A phenylalanine, set in a loop just beyond a helix, was the most distinctive residue of this site on an antibiotic biosynthesis monooxygenase from Pseudomonas. The rest of the site comprised its loop neighbours and a helical surface that mixed acidic and hydrophobic side chains. The binder was a nanobody, numbered here sequentially along its chain.

Target sequence: MTSFEEFRATSHELLKELDAATIKMMMLVSAKEVSGPFWEDAAQRHHDAVDAWHSFLNIPTDFAANSPLP

Starting nanobody: DVQLVESGGGLVQAGGSLRLSCAASGFTFSTRVMYWGRQAPGKGREWVSGISSRPDIAYYADSVKGRFTISRDNAKNTLYLQMNNLKPEDTALYYCARKKGPLSDKLYWGQGTQVTVSS

Here is the predicted structure of the unmutated complex.
């Protein structure tokens, strides 16, 4: 698999999870279930998905110049 | 307080293998993206590998792809780096790292564990 194909495949998986986490939160909002353990799990899931996506795209500048991005 | 403690380094012949560990405490390990980095004398801190959380996706610097494997054990709050087919240029102080917050470019670092690969 080429470097670009790896980037595309990884991006797709991370964005699928972000989308799923967002949908779960919106379902709970529509049901007015915005507290308690189901909400807290959904919010954590969404936080994790955002962090994973951002971290894949943005190697922290505390590292010298290596990046997984092409 | 965030603490990251690396171990498993040592002296190894070229072509050999080592497994590094990073014991993490002071934060919820299972939810965080984690990194390995390394620093050879006179050089900057080089990113080596990262692993996301939910989903667990590992990714690598080109210089180590196919030779190094990052993994995590969330029950033990431990990050691993399996290093195979080691080369003299892999000689460095290896440390694990975590971002100080989402979207932050700053890191918490461990003190590191020395890996020395002789030819």

All structures and binding effects were computed, and however reasonable they appear, none was measured. At the outset, the nanobody's CDR2 loop lay against the target's helices, CDR3 reached from target His47 to the loop, and binder Tyr35, Trp47 and Leu107 gathered around the phenylalanine, Phe63. Each round applied one or two swaps to the best design so far, called the reference.

In round 1, the variant carrying S53R and K99Y was predicted to bind more loosely than the starting reference. Binder Ser53 had no regular partner, whereas Lys99 in CDR3 formed a salt bridge with target Asp51, hydrogen-bonded to His54 and Ser55, and rested on Pro60. The variant could not be placed reliably. Losing the lysine's charge may have mattered, although the two swaps were not separated.

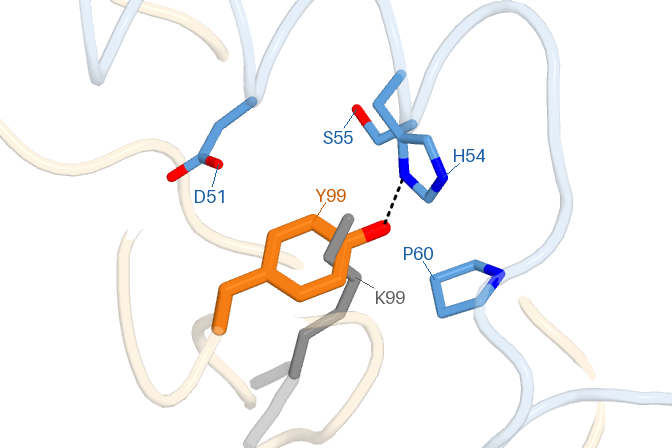
K99Y, with the old side chain in gray, the new one in orange, and target Asp51, His54, Ser55 and Pro60 in blue. The close-ups each come from a single predicted structure, whose polar contacts are dashed; the discussion ignores those that don't recur across predictions.

The predicted affinity conferred by F29V and S52D in round 2 trailed that of the reference. Binder Phe29 in CDR1 made no lasting contact, while Ser52 in CDR2 lay against target Ala52. No dependable pose emerged. A carboxylate would plausibly be costly beside that methyl group, but removing the phenylalanine could also have unsettled CDR1.

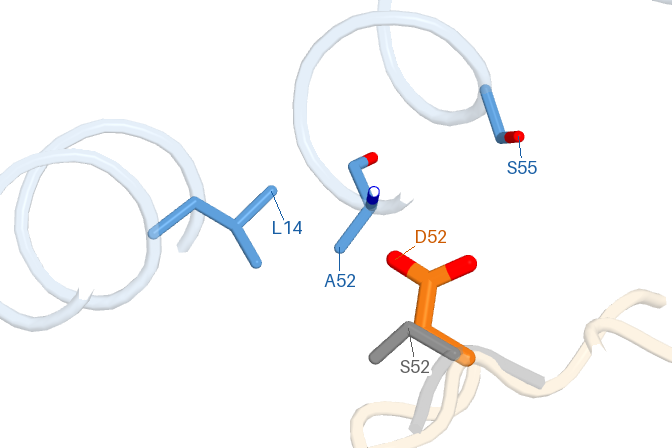
S52D beside target Leu14, Ala52 and Ser55.

For S52I in round 3, the model indicated greatly improved binding. The isoleucine kept the contact with target Ala52 and also reached Leu14, probably filling a hydrophobic gap that serine was too small to span. Nearby, binder Arg54 gained a salt bridge with target Glu17, and binder Pro55 met target Glu13. This variant became the reference.

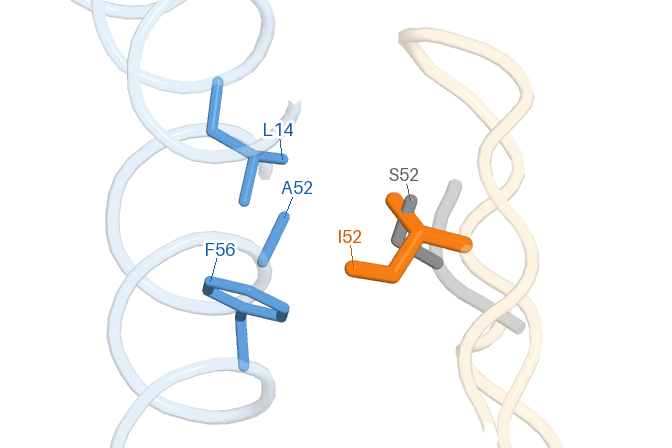
S52I beside target Leu14, Ala52 and Phe56.

Under Y35Q and K99E in round 4, computed affinity fell steeply. Binder Tyr35 had lain against target Pro60 and Phe63, ring-shaped partners well suited to an aromatic side chain. The variant's contacts were uncertain, but it lacked that ring and offered an acid where Lys99 had paired with target Asp51. Either change could have been responsible.

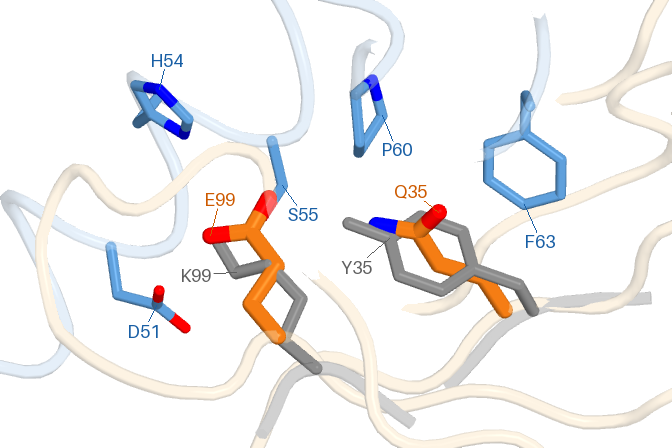
K99E and Y35Q with target Asp51, His54, Ser55, Pro60 and Phe63.

Once L107Y was introduced in round 5, the nanobody was predicted to bind more loosely. The CDR3 leucine had touched target Pro60, Asp62 and Phe63. Tyrosine retained the latter two and hydrogen-bonded to Asp62, but the pose shifted. Although binder Arg32 gained a salt bridge with target Asp51, binder Tyr35 left target Pro60, binder Ile57 left target Leu14, and framework Arg45 lost its backbone bond to target Ala64. The larger ring apparently fitted only at a cost elsewhere.

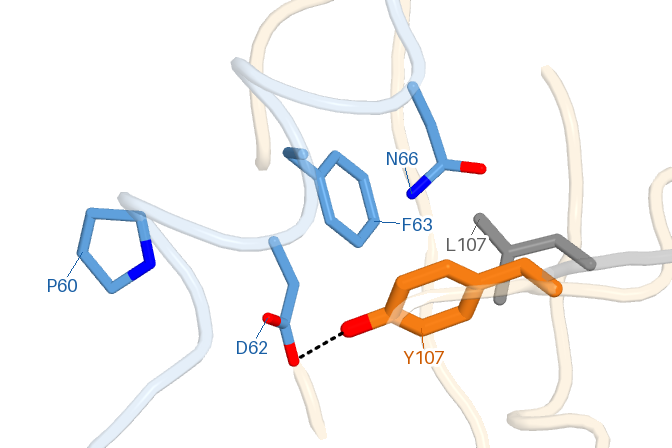
L107Y with target Pro60, Asp62, Phe63 and Asn66.

In round 6, the affinity expected from Y35L and I57H lay far below that of the reference. Binder Ile57 in CDR2 had covered target Thr10, Glu13 and Leu14. With no trustworthy pose, the cause remained an inference: polar histidine may have suited this patch poorly, or leucine may have failed to replace the tyrosine against target Pro60 and Phe63.

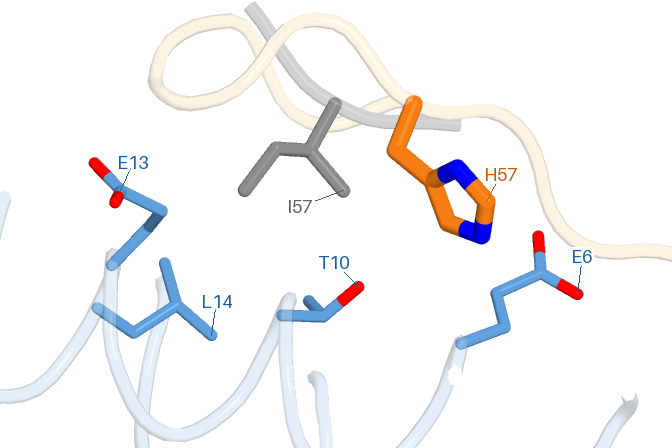
I57H with target Glu6, Thr10, Glu13 and Leu14.

The model's answer for L107V in round 7 was essentially unaltered binding. Valine gave up target Phe63 but kept Pro60 and the backbone hydrogen bond to Asp62, and binder Asp105 added a backbone bond with target Thr61. The position seemed to tolerate a smaller aliphatic residue better than a large aromatic one. The reference kept its leucine.

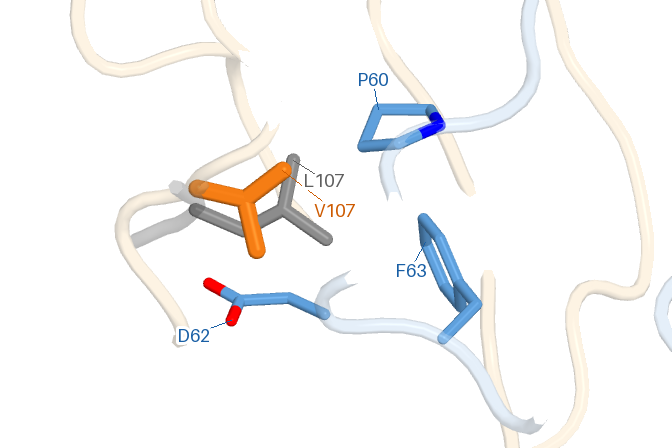
L107V with target Pro60, Asp62 and Phe63.

Under R54Q and S104L in round 8, predicted affinity dropped sharply. Binder Arg54 had paired with target Glu17, despite lying near the like charge of target Arg45, while binder Ser104 only grazed target Pro60. The missing salt bridge was a reasonable suspect, but the variant had no reliable pose, and the new leucine could not be excluded.

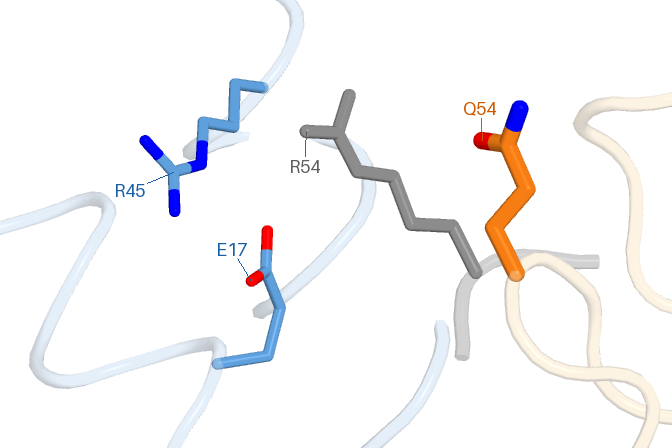
R54Q with target Glu17 and Arg45.

With V33I and Y59W in place in round 9, the nanobody was predicted to bind more tightly. In CDR1, Val33 had touched target Ser55, and isoleucine met Asp51 and Ala52 instead. In CDR2, tryptophan surrendered the tyrosine's hydrogen bond to the backbone of target Ser55 but extended the packing from Phe56 to Ile59. Added hydrophobic surface at either position may have helped, and both swaps entered the reference.

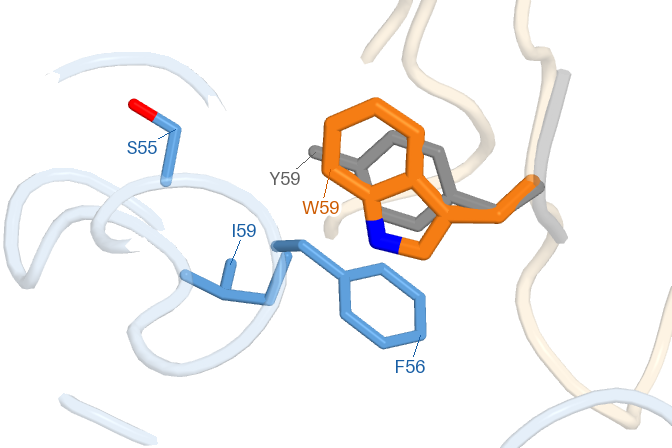
Y59W with target Ser55, Phe56 and Ile59.

The computed affinity conferred by S53P and A58S in round 10 exceeded that of the reference. Neither CDR2 position touched the target consistently, before or after, and the only gain was binder Lys99 settling against target Pro60. The contacts thus explained little, though proline might have stiffened the loop in a useful shape. Both swaps were carried forward.

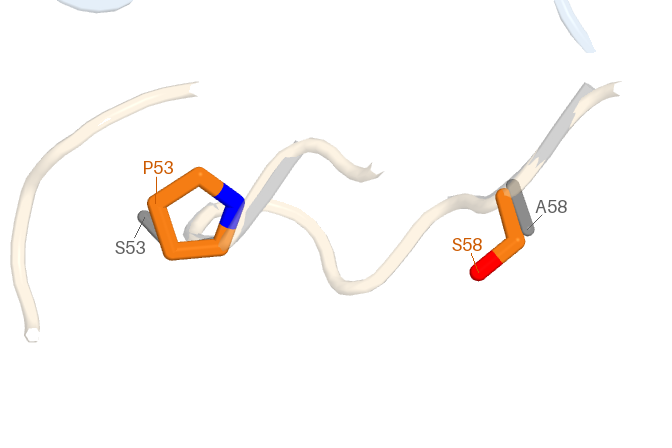
S53P and A58S, with no target residue near enough to be drawn.

For I57Y and W59F in round 11, the model indicated severely impaired binding. Binder Ile57 had rested on target Thr10 and Glu13, and binder Trp59 on target Ser55, Phe56 and Ile59. The new arrangement could not be established. Tyrosine may have crowded the helix, or phenylalanine may have covered too little of the tryptophan's patch.

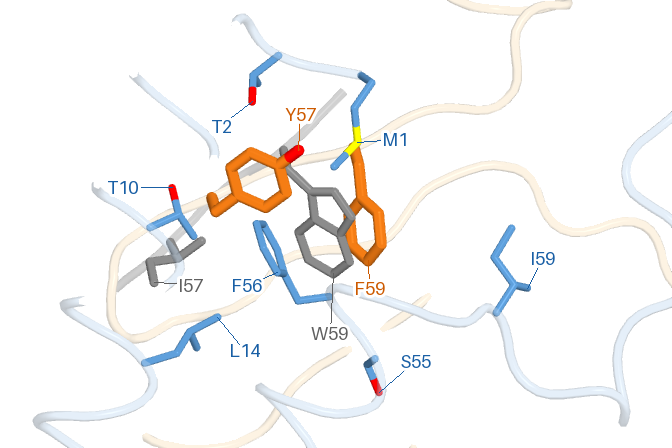
I57Y and W59F with target residues including Thr10, Leu14, Ser55, Phe56 and Ile59.

Under Y35E and I57V in round 12, modelled affinity went down markedly. Glutamate kept target Phe63 but lost Pro60, and valine kept target Glu13 but lost Thr10. Binder Trp47 and Trp59 also parted from target Ile59, and the framework's backbone bond to target Ala64 disappeared. Together, the smaller side chains seemed to loosen packing well beyond their own positions.

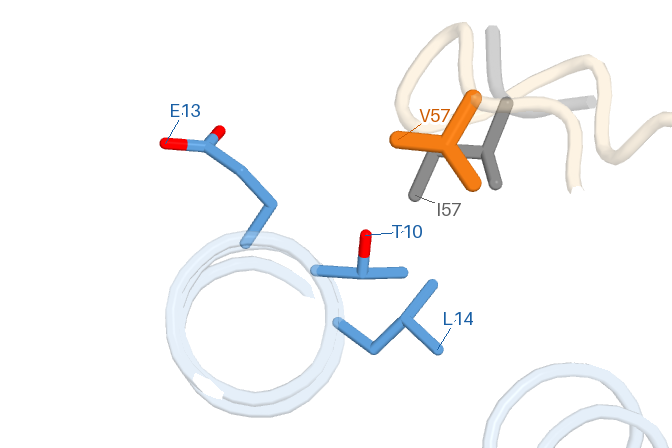
I57V with target Thr10, Glu13 and Leu14.

Once K99V and K106D were made in round 13, the nanobody was expected to hold the target more loosely. Valine merely brushed target Pro60, without the lysine's bonds to Asp51 and Ser55. At binder position 106, a lysine that had grazed target Asp62 became an acid close to it. Both swaps plausibly worsened the charge match with this acidic surface.

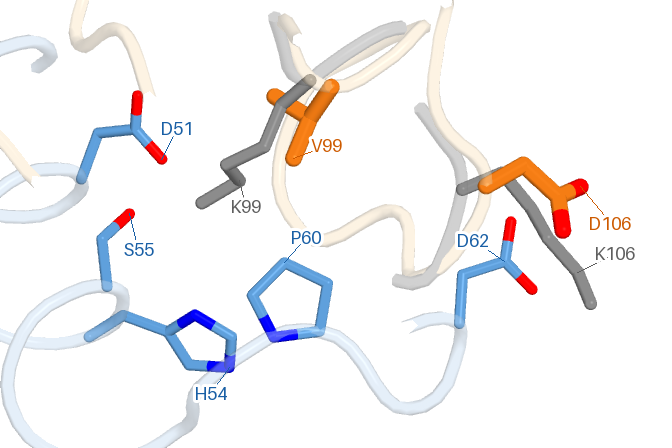
K99V and K106D with target Asp51, His54, Ser55, Pro60 and Asp62.

In round 14, the affinity predicted for D105L and K106L fell short of the reference. Binder Asp105 had hydrogen-bonded to the backbone at target Thr61 and Asp62. Leucine there bonded to Thr61 through its own backbone and spread onto target His54, Asn58 and Pro60, while binder Leu106 hardly engaged. However, binder Lys99 left target Pro60, and framework Trp109 lost its hydrogen bond to target Asp62. The wider packing apparently did not repay these losses.

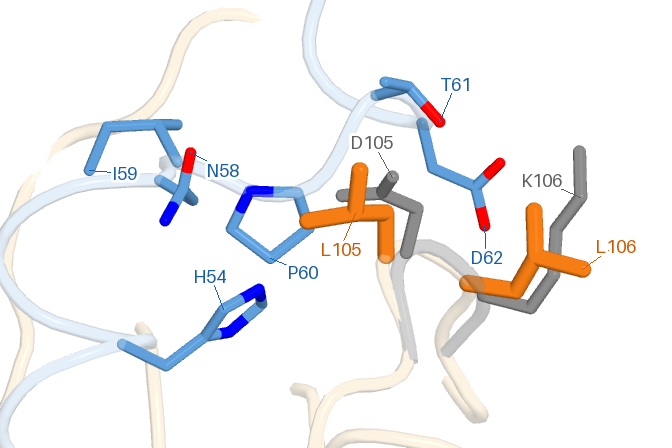
D105L and K106L with target His54, Asn58, Ile59, Pro60, Thr61 and Asp62.

The model's answer for I52T and W59Y in round 15 was much weaker binding. Threonine still touched target Leu14 and Ala52, though with a smaller, more polar side chain. Tyrosine bonded to the backbone of target Ser55 and kept Phe56 but no longer reached Ile59, and framework Arg45 changed partners along the target loop. Reduced hydrophobic burial was a likely cause, with each swap's share unknown.

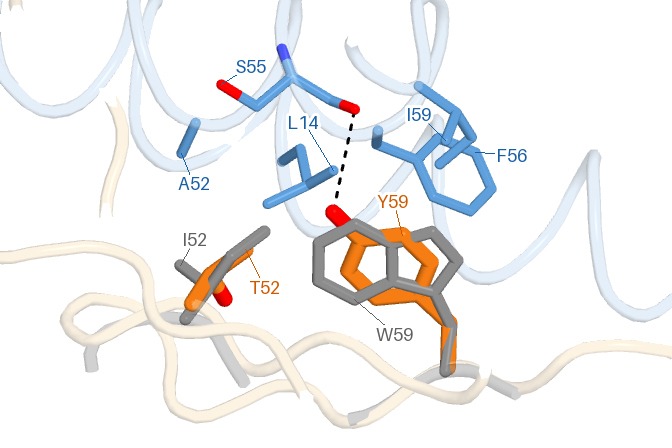
W59Y and I52T with target Leu14, Ala52, Ser55, Phe56 and Ile59.

Under D105N in round 16, predicted affinity held about steady. Asparagine reproduced the aspartate's contacts with target Thr61 and Asp62, suggesting that they did not require a negative charge. Target Asp62 gained a salt bridge with binder Lys106 and lost its hydrogen bond with binder Trp109. The reference was unchanged.

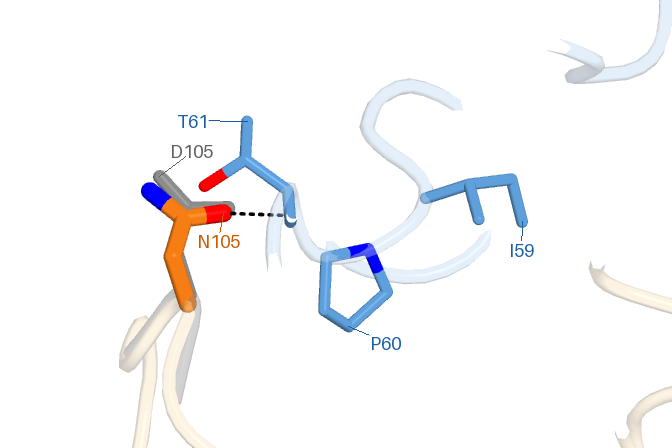
D105N with target Ile59, Pro60 and Thr61.

With R54Q and K99E in round 17, the nanobody was predicted to bind far more loosely. Glutamine still lay against target Glu17 but could not form the salt bridge, and glutamate brought a like charge up to target Asp51. Binder Asp105 also lost its bond to the backbone of target Thr61. Disrupted charge pairing was the probable explanation, consistent with the earlier swaps at both positions.

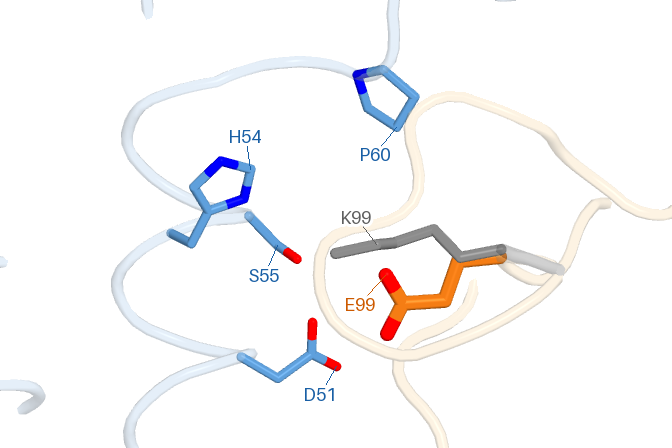
K99E with target Asp51, His54, Ser55 and Pro60.

The best design overall was the reference established in round 10. It carried V33I, S52I, S53P, A58S and Y59W, and was predicted to bind far better than the starting nanobody, through a confidently modelled interface.

Final nanobody: DVQLVESGGGLVQAGGSLRLSCAASGFTFSTRIMYWGRQAPGKGREWVSGIIPRPDISWYADSVKGRFTISRDNAKNTLYLQMNNLKPEDTALYYCARKKGPLSDKLYWGQGTQVTVSS

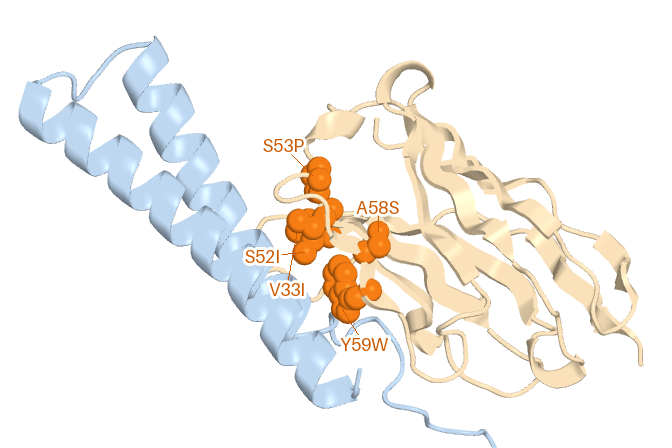
The final complex, with the target in pale blue, the binder in pale orange, and side chains that differ from the start as orange spheres.

The predictions favored a binder that covered the target's hydrophobic patches and met its helical acids with positive charges. The clearest preference was for isoleucine at binder position 52, spanning target Leu14 and Ala52. Binder Ile33 with Trp59, and Pro53 with Ser58, were favored as pairs. Other preferences rested only on double swaps: aromatic Tyr35 against target Pro60 and Phe63, aliphatic Ile57 against target Thr10 and Glu13, and basic Arg54 and Lys99 opposite target Glu17 and Asp51. Along the target loop, the predictions accepted aspartate or asparagine at binder position 105 and leucine or valine at 107. They disfavored a bulky tyrosine at 107, along with variants that put polar residues at 52, removed the ring at 35, reshaped 57, shrank 59, or gave up the positive charge at 54 or 99.